Sequential mutation of a minibinder against a bacterial PAS domain-containing protein

The target is a bacterial PAS domain-containing protein, or one domain of it: MNELDFIDNSAVAVFVINPAREIIYWNRACEKLTGCKAEEMLGTSDHWRPFYKEQRPCLADIVITGDFYQLPQLYQVFNRSSLIPDGLYAEGWYENLGGKKRYIIFDAAPVHDAAGKLIAVTETLQDITEHKQQDEAKEGLLRRMQDILRANGELAGFLPVCSSCRDIRTSKGNWVAFEEYIRDASEARVTHGICPECARKLYPDIFKKLYDMPDK

The starting binder has 94 residues: SERERIIAREMRKAVENAEDPFDIMGVFRILFYPGAESAPSGEIPKPLPNMPPPLKKFKENIEEVFRLVFSISLEEFKERMREVIEEHERDISQ

Structure prediction before any mutation:
């Protein structure tokens, strides 16, 4: 049984190149993520093809060459690997990876033998598209709310909220309810509910009864 | 030129404030590859256009220091960067 068989079923996409920058390993997750089969890729230097329109270094190639000046050119986000001292980290959007738009985290780490000689570089890929899309949607909403506040003459992009009644002070100096403020500043529709923390404060007797069913 | 002086000043600030050589590489990207952090992955961002020869030399010398990011200490890295910046400042102060 080959030791590489244990990681062939890993949910993390992995490929490995030798010091000649030739592919010596390409697991099943890597096949699924890229749409490229191991038998097509093994022995080649074609690991760039799923990611780039033209031949370009992958992160693992940069570990081998030491051409670290290429990181600012090739990656939206790059850094030192957080876990592997000589490793590199990168991430970014890929418009068509395996037929889909994906946000990928890359880690590339050198493998040395007992004598300290470089014998391989392992590159891992994680698709975090869903989390990244959720984060960007939240940031976009926040930015639109800040723009609305700035358009209404608010300084510094913060809401001036009364600490007692929670009304918002408008640019004209009067205090209005949150719902009125948002309605006047945007096309947004306000719905009403009560969060669990406010329920505990406003209705302590009811909350004690609901304690046996905390998710409701 | 004014652009050459601004870039030298910002690189010097980056070197003095850095806690890791990768901090310096991040500022380098902003200065020499404007807009690169928002470009789609897989596209090669265009470098700063119309670089006069001293600025192009400066960029290349910085890139050579980046080869040392794992080989030398942060303090030695900063010293090498200061030498490159001082050479550039002499080149543009003619």
């Amino acid at each position: 049984m080959n030791e590489l068989d244990f990681i062939d079923n890993s949910a993390v996409a992995v490929f490995v190149i030798n010091p000649a920058r030739e592919i010596i390993y390409w697991n099943r997750a890597c096949e699924k993520l890229t749409g490229c089969k191991a038998e097509e890729m093994l022995g080649t230097s074609d690991h760039w093809r799923p990611f780039y329109k033209e031949q370009r270094p992958c992160l693992a190639d940069i570990v081998i060459t030491g051409d670290f000046y290429q990181l600012p050119q090739l990656y939206q986000v790059f850094n030192r690997s957080s876990l592997i001292p000589d490793g590199l980290y990168a991430e970014g959007w890929y418009e068509n990876l395996g037929g889909k738009k994906r946000y990928i985290i890359f880690d590339a780490a050198p493998v040395h033998d007992a004598a300290g000689k470089l014998i391989a570089v392992t590159e891992t890929l994680q698709d975090i598209t869903e989390h990244k899309q959720q984060d960007e949607a939240k940031e976009g909403l926040l930015r639109r709310m800040q723009d609305i506040l700035r358009a209404n003459g608010e300084l510094a992009g913060f809401l001036p909220v009364c600490s007692s009644c929670r009304d918002i002070r408008t640019s004209k100096g009067n205090w209005v309810a949150f719902e009125e403020y948002i309605r006047d500043a945007s096309e947004a529709r306000v719905t009403h509910g009560i969060c669990p923390e406010c329920a505990r404060k406003l209705y302590p007797d009811i909350f004690k009864k609901l304690y046996d069913m905390p998710d409701k | 030129s004014e652009r050459e002086r601004i870039i030298a000043r910002e690189m010097r600030k980056a070197v003095e404030n850095a806690e890791d050589p990768f901090d310096i590489m991040g500022v380098f990207r902003i200065l020499f590859y404007p807009g690169a952090e928002s470009a789609p992955s897989g596209e090669i961002p265009k470098p700063l256009p119309n670089m006069p020869p001293p600025l192009k030399k400066f960029k290349e010398n910085i890139e050579e220091v980046f080869r040392l990011v794992f080989s030398i200490s942060l303090e030695e890295f900063k010293e090498r960067m200061r030498e490159v910046i001082e050479e550039h400042e002499r080149d543009i102060s003619q």

All structures and binding effects described here are computed predictions rather than laboratory measurements.

The first variant changes binder phenylalanine 28, in helix 2, to isoleucine and loop alanine 36 to serine. Phe28 rests on target Pro72, which Ala36 only grazes. One would expect this variant to bind far more weakly than the starting design, which remains the incumbent. Ser36 hydrogen-bonds to the Pro72 backbone, but Ile28 scarcely reaches that residue and the binder shifts. Lost ring packing may outweigh the new bond.

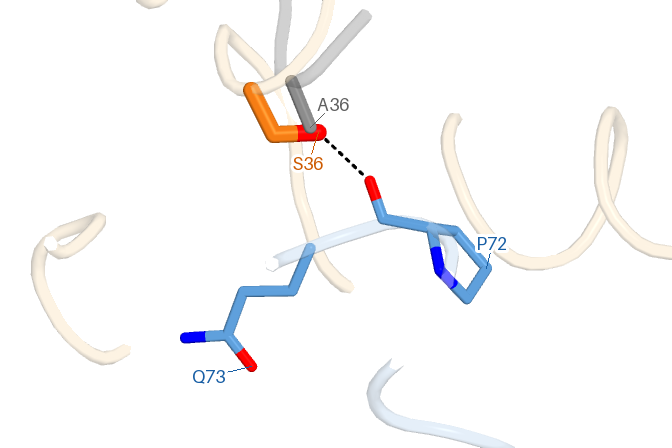
Alanine 36 to serine near target Pro72 and Gln73, with the old side chain gray, the new orange and target residues blue. Throughout, dashed lines are the polar contacts of just the one model drawn; a bond that most other predictions lack is treated as absent in the text.

Loop serine 41, which hydrogen-bonds to the backbone of target Trp93 and touches Tyr94, becomes proline. With this mutation, predicted binding holds about steady, and the incumbent stays. Pro41 loses the bond but still meets Tyr94, suggesting that the hydroxyl is dispensable.

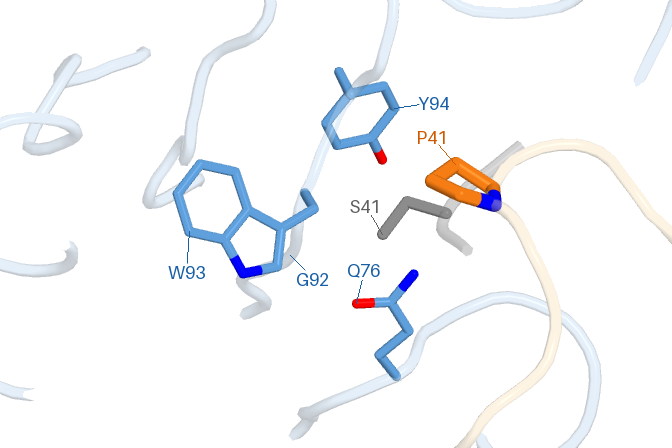
Serine 41 to proline beside target Gln76, Trp93 and Tyr94.

Serine 41 to proline is next paired with asparagine 61 to glycine, at a helix 3 position without lasting target contact. The affinity prediction is essentially flat, and neither is adopted. Gly61 stays clear of the target, while Pro41 lies against target Trp93 and Tyr94, perhaps offsetting the missing bond.

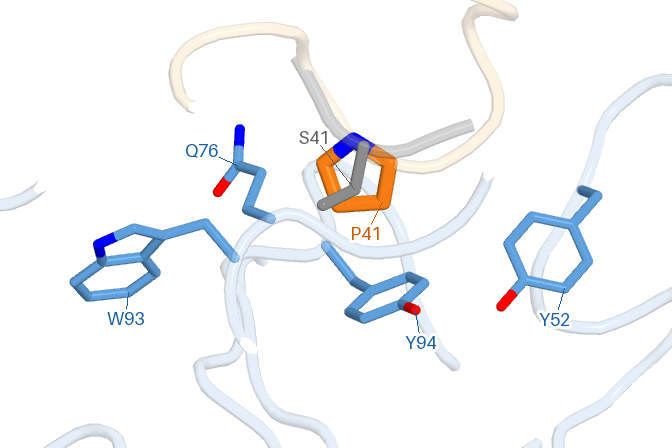
Serine 41 to proline with target Tyr52, Trp93 and Tyr94.

Arginine 29, in helix 2, becomes tyrosine. The arginine touches target Pro72 and Phe78 and hydrogen-bonds to the backbones of Tyr75 and Gln76. For this mutation, the model expects binding to fall sharply, so Arg29 stays. The variant cannot be placed reliably on the target; plausibly, a rigid ring cannot replace a flexible donor of several hydrogen bonds.

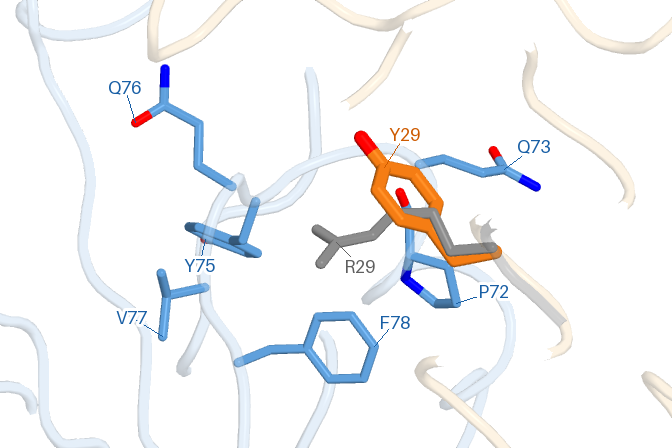
Arginine 29 to tyrosine, overlaid on the incumbent's pose near target Pro72, Tyr75, Gln76 and Phe78.

Phenylalanine 22 to tryptophan comes with glutamate 43 to valine. Phe22, in helix 2, sits among target Leu71, Phe78, Asn79, Arg80 and Leu88, while the binder's loop residue Glu43 brushes target Gln73. One would expect much weaker binding than the incumbent's, and both are discarded. Trp22 loses Phe78 and Val43 has no stable contact. The larger ring may fit poorly, although either mutation could be responsible.

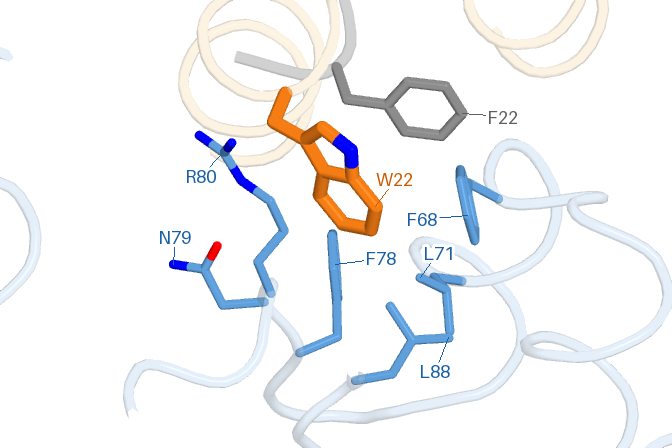
Phenylalanine 22 to tryptophan among target Leu71, Phe78, Arg80 and Leu88.

In the binder loop, glutamate 37 becomes aspartate and alanine 39 becomes glutamate. Glu37 grazes target Gln76, to which the Ala39 backbone hydrogen-bonds. With this pair, predicted binding improves, making it the new incumbent. Both contacts persist, and the differences lie elsewhere. Binder Ile44 gains target Leu74, and binder Tyr33 loses its hydrogen bond to target Gln73. Binder Arg29 trades its backbone partner Gln76 for Pro72, and leans on Gln76 instead of Phe78. The loop may settle more favorably, but neither mutation can be credited alone.

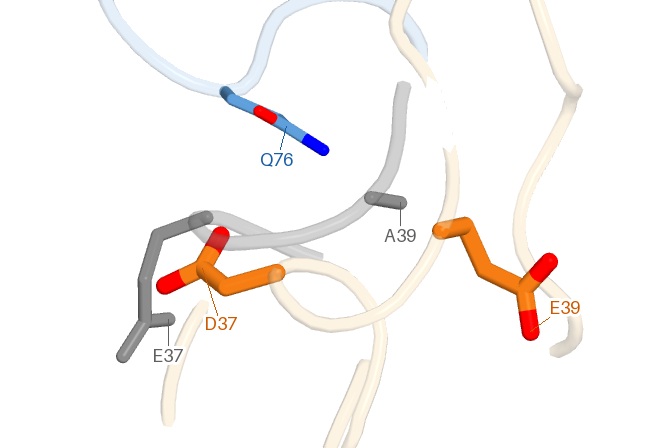
Glutamate 37 to aspartate and alanine 39 to glutamate beside target Gln76.

In helix 2, methionine 25 becomes leucine and phenylalanine 28 becomes methionine. Met25 contacts target Phe68, Leu71 and Phe78, and binder Phe28 covers target Pro72. Predicted affinity drops steeply, and the incumbent stands. Leu25 meets Pro72 and Phe78, Met28 finds no steady partner, and the binder moves, bringing helix 1 against target Ile206, Lys209 and Leu210. These peripheral contacts apparently cannot compensate for disturbed central packing.

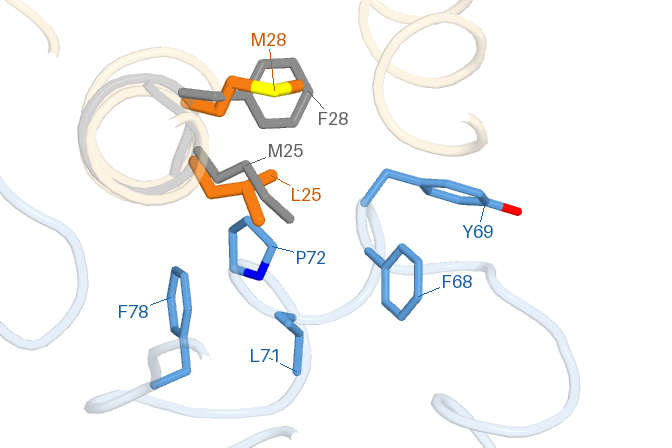
Methionine 25 to leucine and phenylalanine 28 to methionine near target Phe68, Leu71, Pro72 and Phe78.

Loop tyrosine 33, which lies against target Gln73, becomes glutamate. For this mutation, the model expects binding to fall, so Tyr33 is retained. Glu33 still touches Gln73, but the binder repositions, parting its Met25 from target Leu71 and breaking its Arg29 bond to target Pro72. The ring may help hold the binder in register.

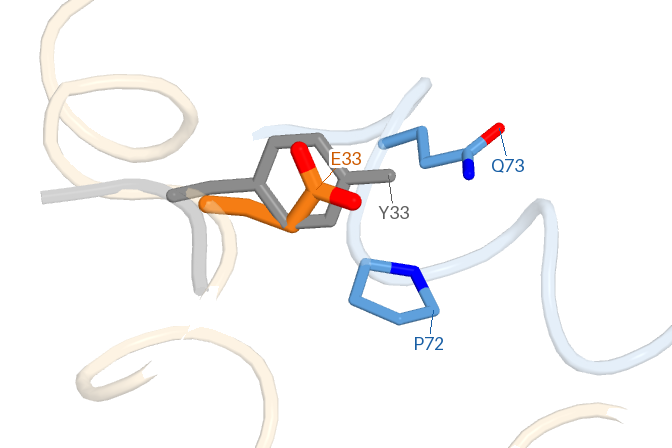
Tyrosine 33 to glutamate beside target Pro72 and Gln73.

Aspartate 20 becomes glutamine and glutamate 43 becomes aspartate. The original loop residues form salt bridges with target Arg80 and Lys53, respectively. One would expect this variant to bind far less tightly than the incumbent, and it is set aside. No dependable arrangement emerges. Removing one charge and shortening the other side chain could compromise both bridges.

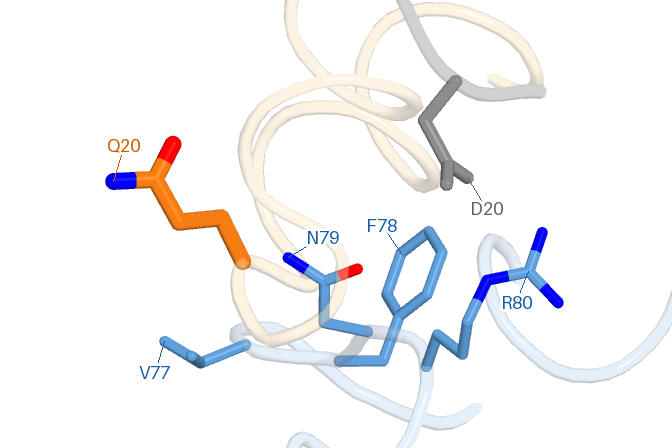
Aspartate 20 to glutamine, overlaid on the incumbent's pose near target Asn79 and Arg80.

Phenylalanine 66, which touches target Tyr69 and Pro72 from helix 3, becomes tyrosine. With this mutation, modelled binding weakens greatly, so Phe66 stays. Tyr66 only skims target Phe68 and Tyr69, and the binder is displaced. The added hydroxyl may lack room or a partner on this largely nonpolar surface.

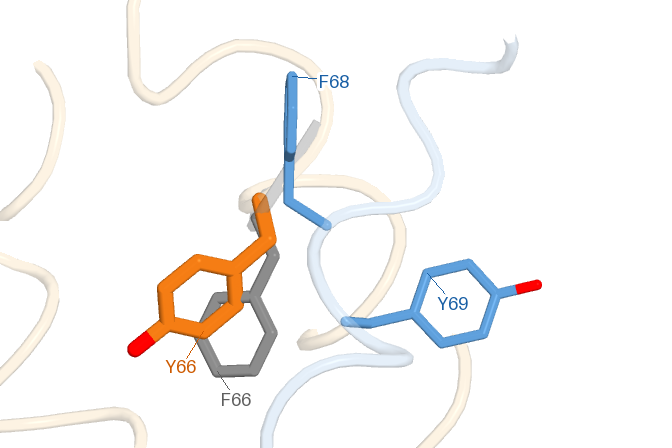
Phenylalanine 66 to tyrosine beside target Phe68 and Tyr69.

Phenylalanine 22 to tryptophan is now tried alone, in the site lined by target Leu71, Phe78 and Leu88. The affinity prediction is sharply down, and Phe22 is kept. Trp22 retains the same neighbors, but the binder shifts and its loop loses the Glu39 bond to target Gln76 and the Ser41 contact with target Tyr94. The extra bulk seems to be accommodated at the loop's expense.

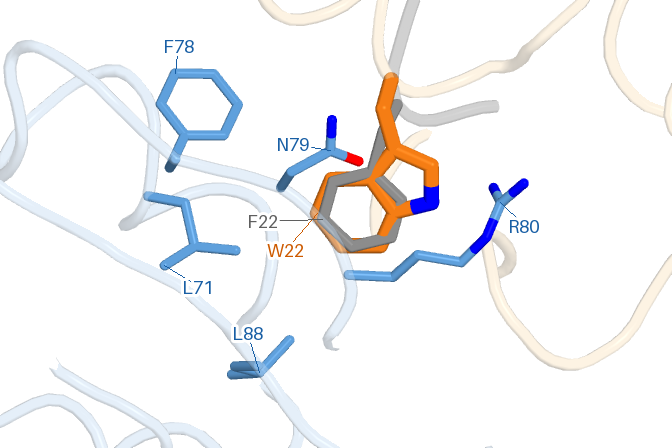
Phenylalanine 22 to tryptophan with target Leu71, Phe78, Asn79, Arg80 and Leu88.

Loop proline 45, which rests on target Gln73, becomes alanine. For this mutation, the model expects binding to rise, and the variant becomes the incumbent. Ala45 keeps the contact and adds hydrogen bonds from its backbone to Gln73, including a main-chain pairing. Binder Tyr33 reaches target Pro72 as binder Phe66 leaves it, and binder Ser41 bonds to target Gln76. Alanine supplies the amide hydrogen that proline lacks, which probably helps the loop attach.

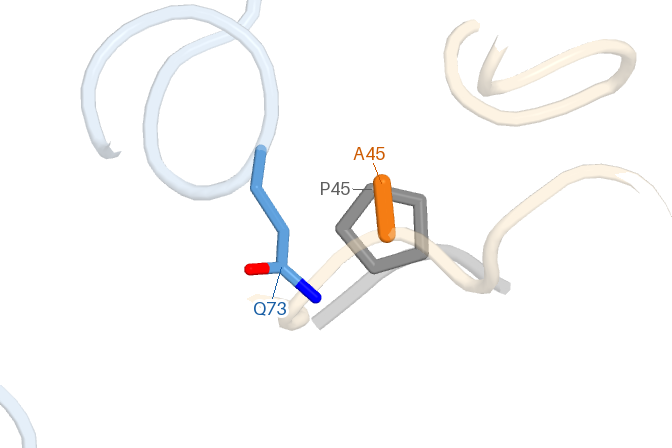
Proline 45 to alanine beside target Gln73.

Aspartate 23, a helix 2 residue without persistent target contact, becomes glutamate. One would expect about equally tight binding, and the incumbent is unchanged. Glu23 also has no steady partner, which likely explains the indifference.

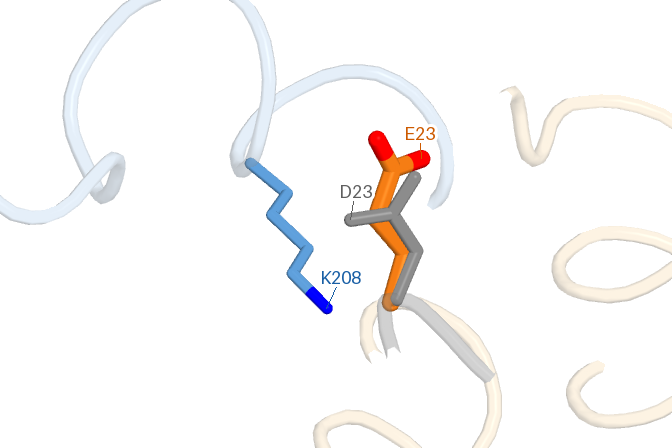
Aspartate 23 to glutamate, shown with target Lys208.

Methionine 25 to alanine accompanies phenylalanine 70 to isoleucine. Met25 now touches target Phe68, Leu71, Pro72 and Phe78, while Phe70, in binder helix 3, meets target Phe68, Arg80, Asp86 and Leu88. With these mutations, predicted binding weakens severely, and neither is kept. Ala25 retains only Phe78, and Ile70 only Phe68 and Arg80. The binder also loses its Asp20 salt bridge and some Phe22 packing, suggesting that the smaller side chains underfill a shared hydrophobic cluster.

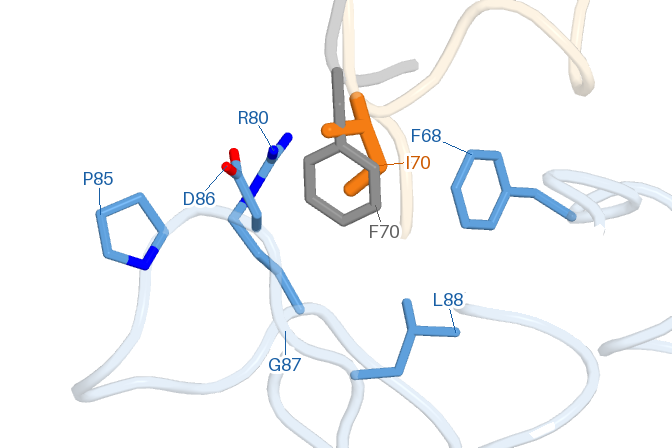
Phenylalanine 70 to isoleucine among target Phe68, Arg80, Asp86 and Leu88.

Arginine 29 to tyrosine returns with glutamate 63 to aspartate. Arg29 now bonds to the backbones of target Pro72 and Tyr75, and Glu63, in binder helix 3, touches target Tyr69. Computed affinity is far lower, and the incumbent stands. Again no trustworthy placement results, and the earlier single mutation points to Tyr29 as the likely cause.

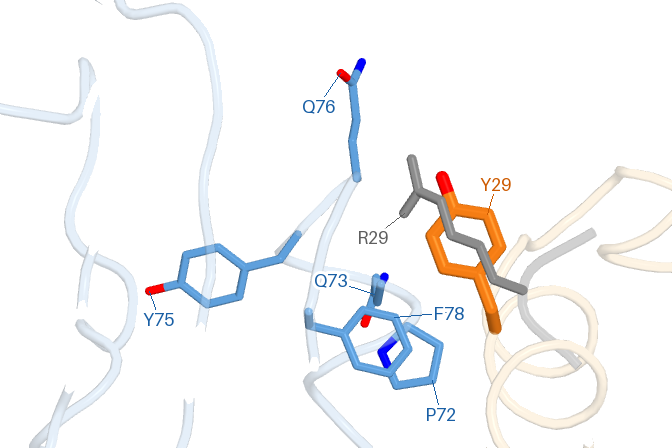
Arginine 29 to tyrosine, overlaid on the incumbent's pose near target Pro72, Gln73 and Tyr75.

Glutamate 43 becomes glycine and phenylalanine 66 becomes asparagine. The former lightly touches target Gln73 and Leu74, and the latter lies against target Tyr69. For this pair, the model expects binding to fall, and both are dropped. Asn66 still meets Tyr69 and Gly43 makes only glancing contacts, but the binder loop loses hydrogen bonds to target Gln76 and Trp93. Glycine may loosen the loop, or asparagine may offer too little nonpolar surface.

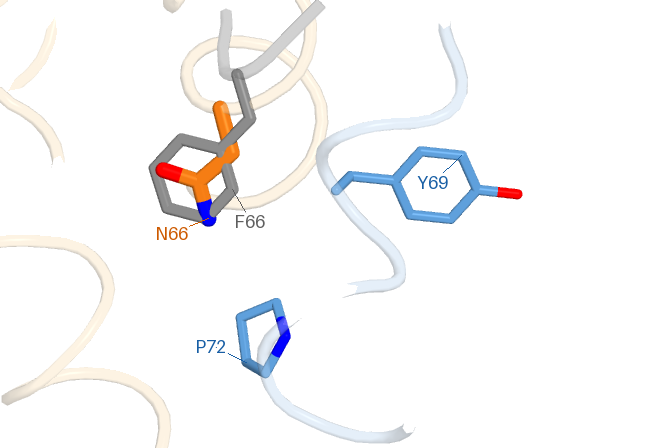
Phenylalanine 66 to asparagine near target Tyr69 and Pro72.

Arginine 5, in helix 1 and without regular target contact, becomes lysine, while glutamate 63, against target Tyr69, becomes aspartate. Predicted affinity is roughly level, and the incumbent remains. Lys5 stays unengaged and Asp63 keeps Tyr69, so both conservative changes appear tolerated.

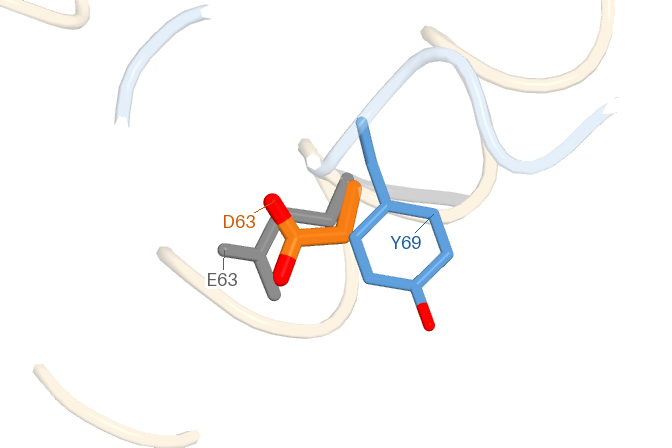
Glutamate 63 to aspartate beside target Tyr69.

The best design carries glutamate 37 to aspartate, alanine 39 to glutamate and proline 45 to alanine. Its interface is confidently modelled, and it is predicted to bind far better than the starting binder.

Its sequence is: SERERIIAREMRKAVENAEDPFDIMGVFRILFYPGADSEPSGEIAKPLPNMPPPLKKFKENIEEVFRLVFSISLEEFKERMREVIEEHERDISQ

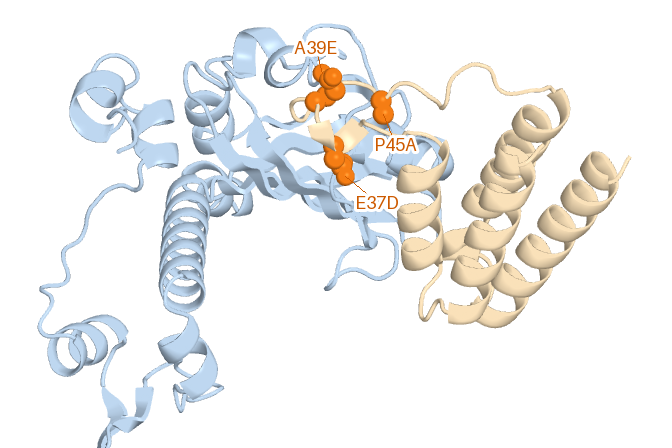
The final complex, with the target pale blue, the binder pale orange and side chains differing from the start as orange spheres.

The predictions favor a closely fitted hydrophobic face, with binder Phe22, Met25, Phe28, Phe66 and Phe70 covering target Phe68, Tyr69, Leu71, Pro72, Phe78 and Leu88. Around it they favor an acid at binder position 20 facing target Arg80, arginine at 29 to bond with the target backbone, and tyrosine at 33. The loop does best with Asp37 and Glu39 together and with alanine at 45, whose backbone can engage target Gln73. Binder positions 5, 23, 41, 61 and 63 tolerate the changes tried without benefit. The predictions argue against tryptophan at 22, tyrosine at 29 or 66, and glutamate at 33. They also disfavor shrinking or reshaping residues 25, 28, 66 and 70 and neutralizing Asp20, although that evidence comes only from paired mutations.